# Shaping a minibinder for a bacterial single-stranded DNA-binding protein

The target, single-stranded DNA-binding protein from Pseudomonadota: MSQLFIGKGNLGSSPSLRTLKGGPNGEFDVASMRVRFSRYGRNEQGGIEEVGGFWREVEIYGAKARDAARLLRKGARVLVMGEELEYMARDEASGGQVMVFKIEAQDVALLLSRVKSIEFEAPRRSSTEQSDSPTGEVQEPYHAGQPA

The starting binder, 68 residues long: SMNFTNKEDVEELIEFLKEQGNKKHEKQLKKLFKEYLKNPLKKDAMIRLRYFAKHVYRLYQKDLAAKQ

This is the structural model for those sequences.
């Protein structure tokens, strides 16, 4: 069973990266991380405190997995968007079966809280041919490589 | 839309691939499905199946919708 999931949380660990066989190119990367999705409220002194929450294993695949493993660290605050799965798994400690919840993320987006600085790679030089088409055809916008 | 959390989604995609004549994707999907069915609790078996199935489904999403 799966459901849409959108939530903000903090990484409890830096993502770990592994490679699995069976992707369309023979293999694919997976980044796994545990994320605490907390709910906050006010205490009697008016301060902010955690009043509830849950942990989830969050996984993301492919190039985004490599990016997450390279860039995210324990404590990072993120927005997670994806699917929450509920399924039976083998508990490695006991050898028995347990019900687990896992999020297959489509995106794990860094939130700016506590980010000191950000540096981006230089933009890649692009070949640009965006002609003015006088016809109002619905065409997919893409670059067609062409010499002039 | 299909999210491949049940066997019926995977079986439907396999039948679609047969109809399209895509033997390479059909063979790989059947292999991953068979591996999952033999031991659903094996580490990463479900992830490998779902990742491949979602990839193939995205490629043929238009054709699947048109058959309904």
């Amino acid at each position: 069973m799966s459901q849409l999931f959108i939530g903000k949380g903090n990484l409890g660990s830096s993502p770990s990266l592994r490679t699995l066989k069976g992707g369309p190119n023979g293999e694919f990367d997976v980044a796994s991380m545990r994320v605490r999705f907390s709910r906050y409220g006010r205490n009697e002194q008016g301060g902010i405190e955690e009043v509830g929450g849950f942990w989830r294993e969050v996984e993301i695949y492919g190039a985004k997995a490599r990016d997450a493993a390279r860039l995210l660290r324990k404590g990072a605050r993120v927005l997670v968007m994806g699917e929450e799965l509920e399924y039976m798994a083998r508990d490695e400690a006991s050898g028995g079966q347990v019900m687990v919840f896992k999020i297959e993320a489509q995106d794990v987006a860094l939130l700016l809280s506590r980010v000191k600085s950000i540096e981006f790679e230089a933009p890649r030089r692009s070949s640009t041919e965006q002609s003015d088409s006088p016809t109002g055809e619905v065409q997919e916008p893409y670059h067609a490589g062409q010499p002039a | 839309s299909m999210n491949f959390t049940n066997k019926e989604d995977v079986e439907e995609l396999i039948e679609f691939l047969k109809e399209q004549g895509n033997k390479k994707h059909e063979k790989q999907l059947k292999k991953l499905f068979k591996e999952y069915l033999k031991n659903p609790l094996k580490k990463d078996a479900m992830i490998r199946l779902r990742y491949f199935a979602k990839h193939v489904y995205r490629l043929y999403q238009k054709d699947l919708a048109a058959k309904q």

The site spans several target strands and a loop containing Gly23 and Pro24. It offers nonpolar surface at Leu20, Phe28, Tyr61 and Tyr87, alongside charged residues such as Arg18, Glu83, Lys102 and Glu104. The binder meets it mainly through helix 3 and the preceding loop.

All structures and binding effects here are computed, and none has been measured. Each candidate is made from, and compared with, the best design so far, called the reference.

## Helix 3 and the loop before it

Is the N39Y candidate predicted to bind more strongly?

Prediction: No, it appears comparable, so the starting design remains the reference. Neither asparagine nor tyrosine at this loop position keeps contact with the target. Binder Lys43 gains salt bridges to target Glu57 and Glu59, without evident benefit.

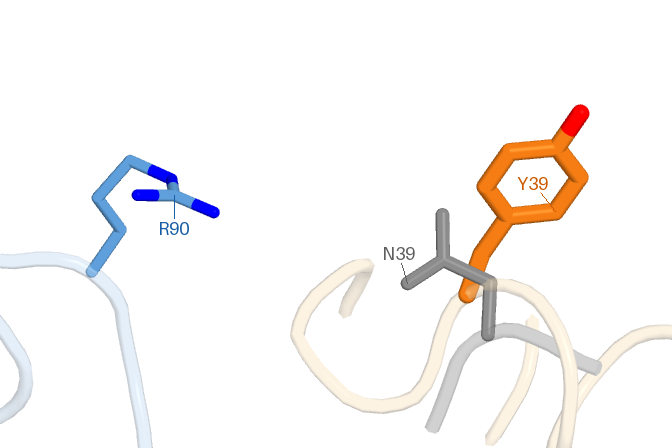
N39Y, with the old side chain gray, the new one orange and target Arg90 blue. Dashes in these pictures mark polar contacts in a single prediction; some don't hold up in repeat predictions, and the text doesn't count them.

Should I expect K43E to boost binding?

Prediction: Yes, a boost is likely, and this becomes the reference. The lysine had no lasting partner, whereas glutamate forms a salt bridge with target Lys102, hydrogen-bonds to Tyr87 and rests against Tyr87 and Ala89. Binder Leu41 also gains a backbone hydrogen bond with target Arg90. Complementing the nearby positive charge probably helps.

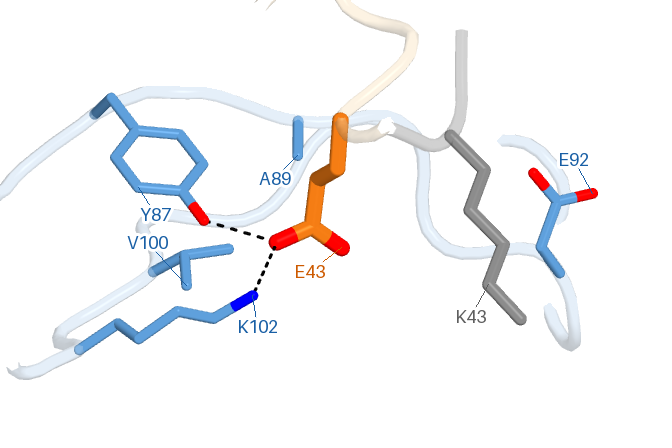
K43E with target Tyr87, Ala89 and Lys102.

Does Y51E/F52Y bring stronger predicted binding than the reference?

Prediction: No, binding weakens greatly. Binder residue 51 still touches target Phe28 and Tyr61, but loses Gly23 and Pro24 and puts a negative charge near Glu104, where repulsion is plausible. Binder Lys54 loses its salt bridge to target Glu83, while position 52 keeps its contacts.

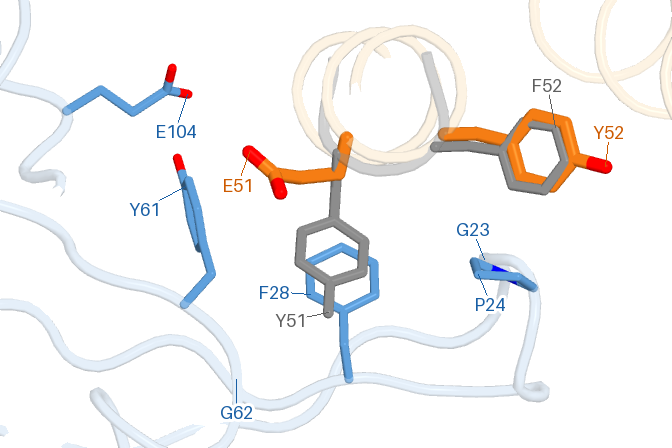
Y51E/F52Y with target Pro24, Phe28, Tyr61 and Glu104.

Does Y51I weaken modelled binding?

Prediction: Yes, severely. Isoleucine also keeps target Phe28 and Tyr61 while losing Gly23 and Pro24. No charge is introduced, which suggests that being nonpolar is insufficient here: tyrosine's long, flat side chain seems needed to span strands and loop.

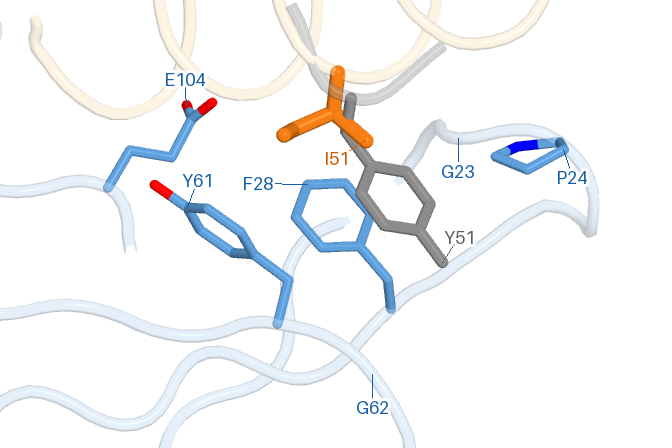
Y51I with target Gly23, Pro24, Phe28 and Tyr61.

Is the I47S candidate predicted to bind more tightly?

Prediction: No, it appears weaker. Serine trades packing against target Leu20, Phe28 and Tyr61 for hydrogen bonds to Glu59 and Lys102, and binder Leu41 loses its backbone bond. Polar contacts compete with water and probably cannot repay the lost nonpolar burial.

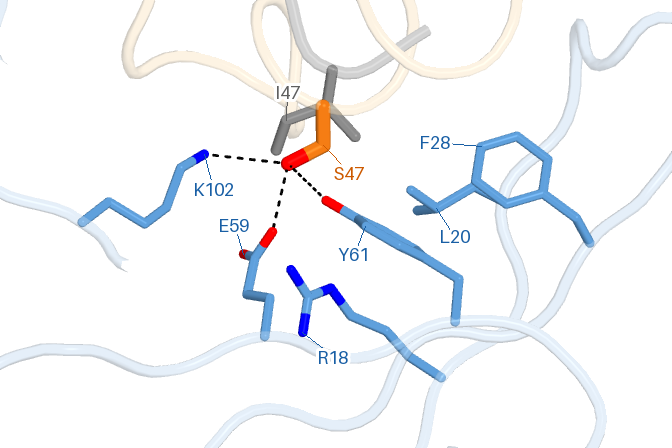
I47S with target Leu20, Phe28, Glu59, Tyr61 and Lys102.

## The flanks at target Pro24 and Tyr87

Should I expect H55A/K67R to improve binding?

Prediction: Yes, a gain is likely, and both edits carry forward. Alanine touches target Pro24 as histidine did, and position 67 stays off the interface. Binder Gln28 gains a hydrogen bond to the backbone of target Gly22, and binder Arg48 settles against target Leu20. These may help, but neither edit can be credited alone.

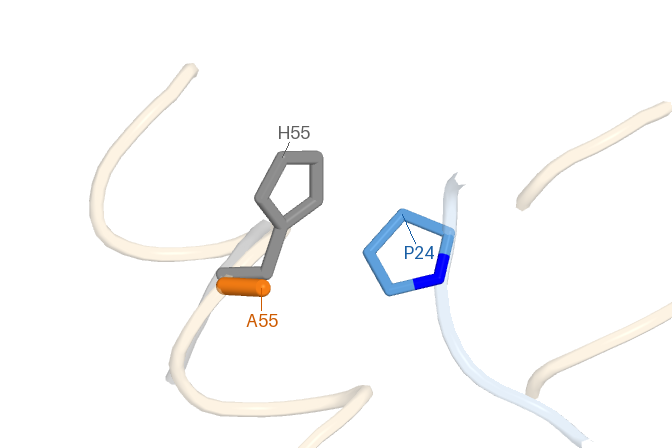
H55A with target Pro24.

Does E43S give stronger computed binding than the reference?

Prediction: No, binding weakens. Serine only grazes target Lys102, giving up the salt bridge and the contacts with Tyr87 and Ala89. Glutamate's reach and charge both seem useful here.

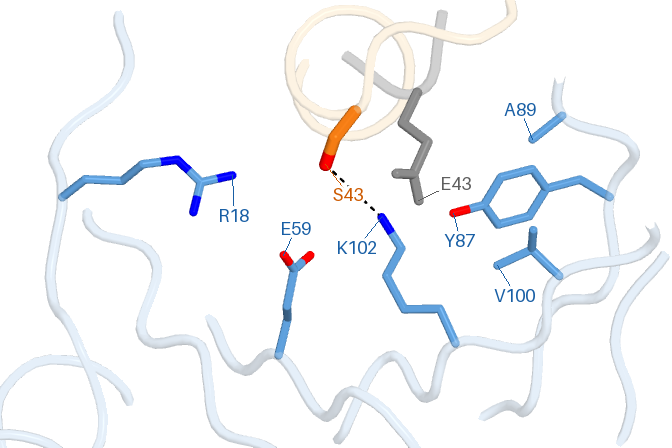
E43S with target Tyr87, Ala89 and Lys102.

Does L32V/A55L weaken predicted binding?

Prediction: No, binding looks unaffected, and the reference stands. Position 32 loses a faint contact with target Gly22, and leucine at 55 meets target Pro24 as alanine did. The recent contacts of binder Gln28 and Arg48 disappear, as does that of binder Tyr51 with target Pro24, so none seems indispensable.

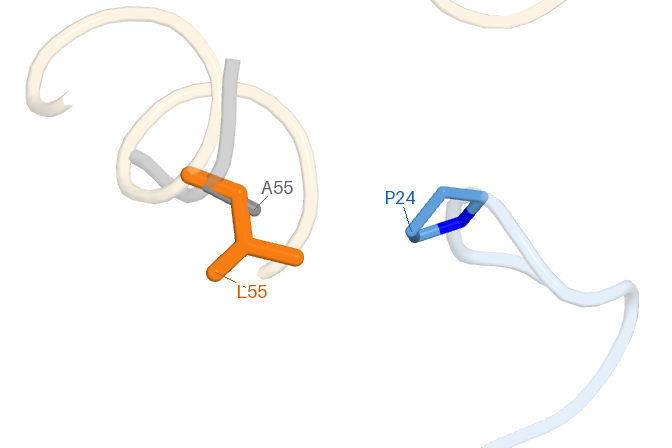
A55L with target Pro24.

Is F52Y alone predicted to strengthen binding?

Prediction: No, it appears comparable and is not kept. Either ring lies against target Gly23 and Pro24, and the added hydroxyl finds no steady partner.

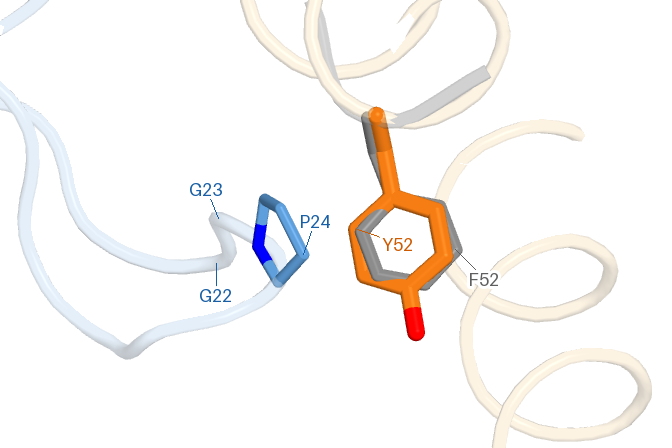
F52Y with target Gly22, Gly23 and Pro24.

## Along helix 3

Should I expect a boost from M46W/R48E?

Prediction: No, expect a steep decline. Tryptophan loses methionine's contact with target Tyr87, perhaps because the rigid ring fits poorly. Glutamate at 48 retains target Leu20 and the hydrogen bond to the Lys21 backbone, adding packing against Lys21 and Phe28. Binder Gln28 loses its hydrogen bond. Either edit could be responsible.

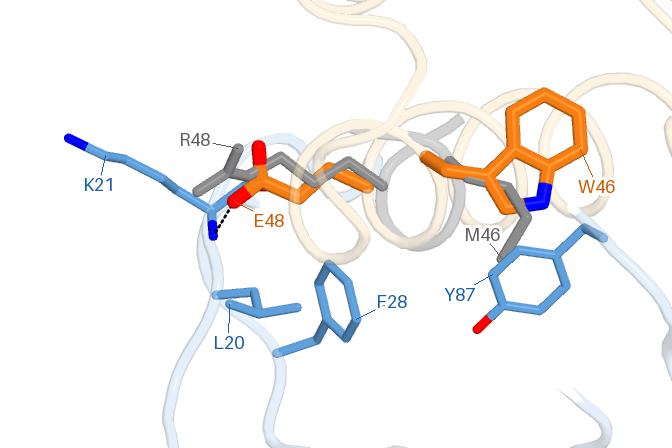
M46W/R48E with target Leu20, Lys21, Phe28 and Tyr87.

Does R50A/F52Y bring stronger modelled binding?

Prediction: No, binding weakens sharply. Alanine removes arginine's salt bridges to target Glu83 and Glu104 and its packing against Leu85. Since F52Y alone is neutral, leaving this acidic patch without its arginine is the likely cause.

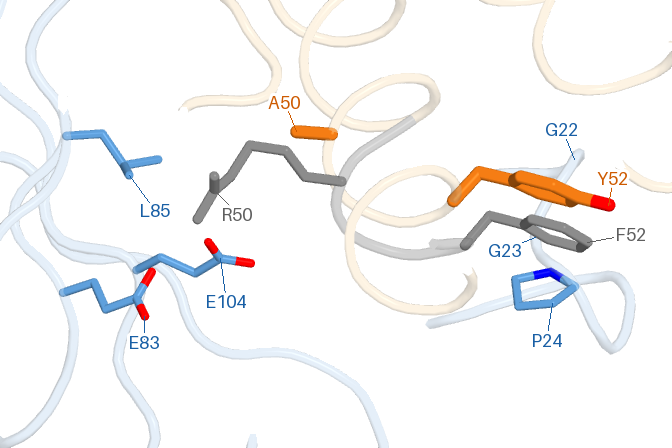
R50A/F52Y with target Pro24, Glu83, Leu85 and Glu104.

Is E43M/I47V/Y51I expected to weaken binding?

Prediction: Yes, greatly. Methionine still touches target Tyr87 but lacks glutamate's hydrogen bond and salt bridge. Valine preserves the partners of position 47, while isoleucine at 51 again misses the target loop. Y51I was very costly alone and may explain much of this.

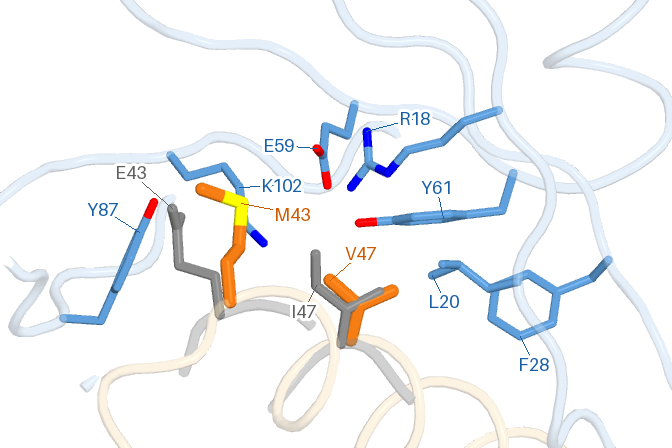
E43M/I47V with target Leu20, Phe28, Tyr61, Tyr87 and Lys102.

Is the F52Y/Y60K/Q61M candidate predicted to bind more strongly?

Prediction: Yes, it appears stronger and becomes the reference. Position 52 keeps target Gly23 and Pro24, and binder positions 60 and 61 make no persistent target contact before or after. The contacts do not explain this gain.

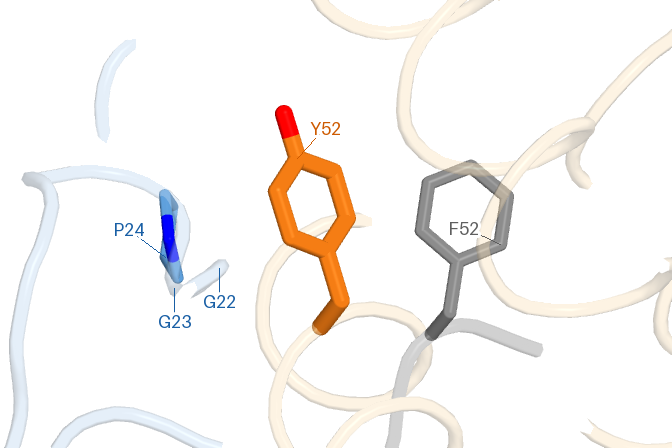
F52Y with target Gly22, Gly23 and Pro24.

## The binder loop beside target Arg90

Should I expect N39D to boost binding?

Prediction: No, expect little change, so the reference stays. Aspartate forms a salt bridge with target Arg90 where asparagine had no partner. A charge pair at the rim may gain little over contact with water.

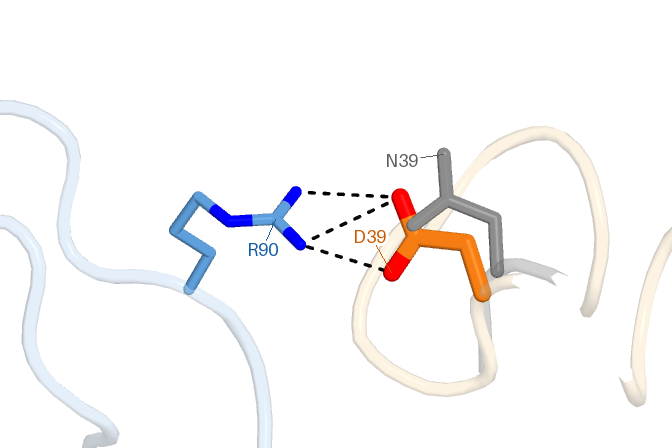
N39D with target Arg90.

Does L41A/Y52W/R58A give stronger predicted binding than the reference?

Prediction: No, binding is far weaker, and the binder shifts position. Alanine at 41 keeps the backbone bond to target Arg90 but loses Met88 and Gln97. Tryptophan retains target Gly23 and Pro24, although binder Tyr51 and Ala55 leave that proline. Position 58 loses a glancing contact with target Gln146. Reduced loop packing and the bulkier ring are both plausible causes.

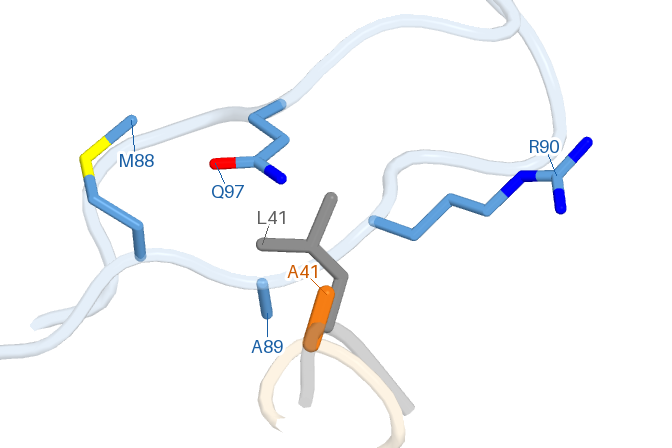
L41A with target Met88, Ala89, Arg90 and Gln97.

Does L41I/R50N weaken computed binding?

Prediction: Yes, by a wide margin, and the binder again shifts. Isoleucine, branched closer to the backbone than leucine, keeps only target Ala89. Asparagine offers a hydrogen bond to target Glu104 in place of arginine's salt bridges. Binder Glu43 also loses target Tyr87 and Ala89. The two edits' effects cannot be separated.

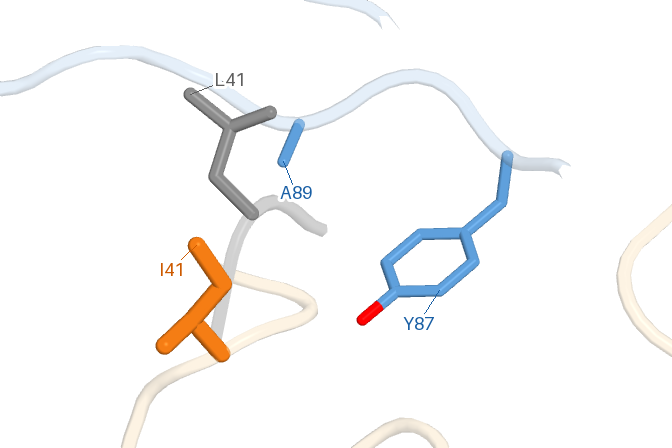
L41I with target Tyr87 and Ala89, the old binder overlaid on the new pose.

## Charged and nonpolar patches on the target strands

Should I expect E43Q/K54M to improve binding?

Prediction: No, expect a decline. Glutamine only brushes target Glu59, Tyr87 and Lys102. Methionine replaces lysine's salt bridges to target Glu83 and Glu104 with packing against Tyr61 and Glu104, and binder Leu41 loses its backbone bond. Both edits roughly preserve size, suggesting that charge matters at one or both positions.

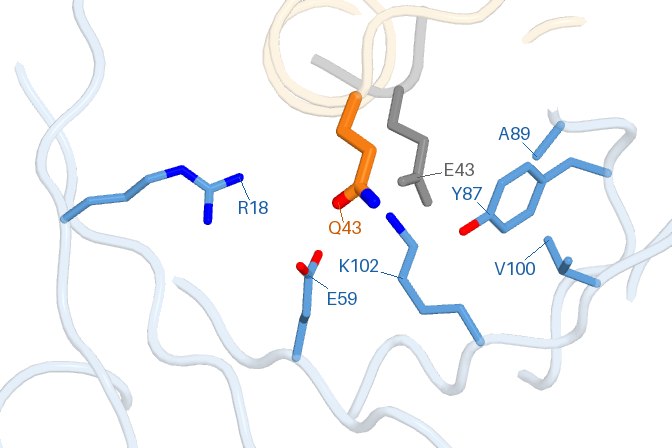
E43Q with target Glu59, Tyr87 and Lys102.

Does I47M/Y52H bring stronger predicted binding?

Prediction: No, binding falls steeply. Methionine reaches target Arg18 and Val30 and keeps Leu20 and Tyr61, but loses Phe28. Histidine retains target Gly23 and Pro24, while binder Gln28 and Arg48 lose target Gly22 and Leu20, respectively. A poorer fit at 47 or a more polar ring at 52 could be responsible.

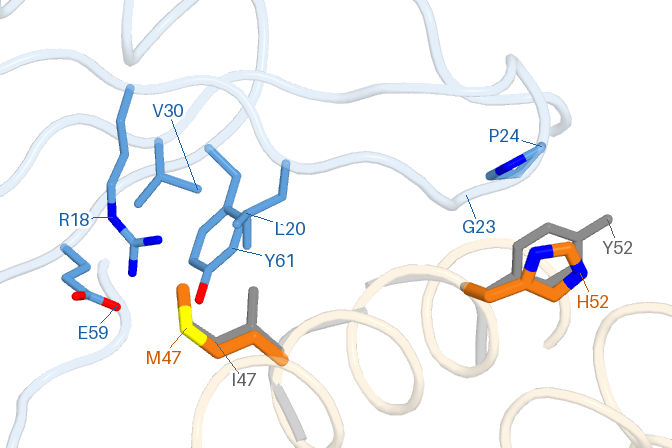
I47M/Y52H with target Arg18, Leu20, Pro24, Val30 and Tyr61.

## The whole interface

The best design carries K43E/F52Y/H55A/Y60K/Q61M/K67R. It is predicted to bind far better than the start, with a confidently modelled interface.

Its sequence: SMNFTNKEDVEELIEFLKEQGNKKHEKQLKKLFKEYLKNPLKEDAMIRLRYYAKAVYRLKMKDLAARQ

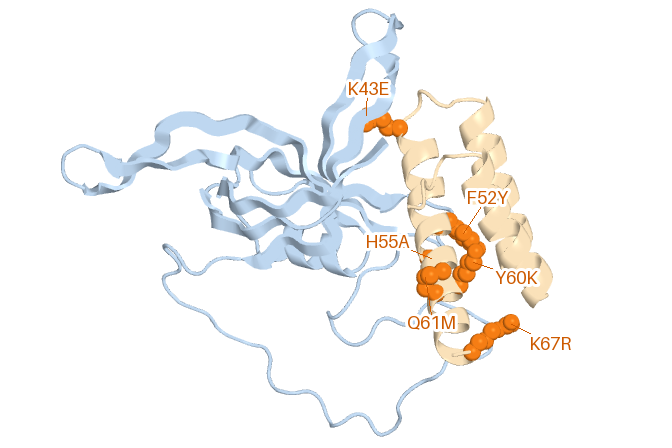
The final complex, with the target pale blue, the binder pale orange and changed side chains as orange spheres.

The predictions favor a nonpolar center flanked by matched charges. Binder Ile47 covers target Leu20, Phe28 and Tyr61, while binder Tyr51 extends an aromatic ring toward the target loop. Glutamate at binder position 43 suits target Lys102 and Tyr87, and arginine at 50 suits target Glu83 and Glu104. Combined edits also support keeping binder Leu41, Met46, Arg48 and Lys54, though less directly.

Binder position 52 accepts phenylalanine or tyrosine, and position 39 is tolerant. The predictions disfavor serine at 43 or 47, losing the ring at 51 and removing the arginine at 50. They give little reason to trade central packing for extra hydrogen bonds, or to assume that a new salt bridge at the rim will help.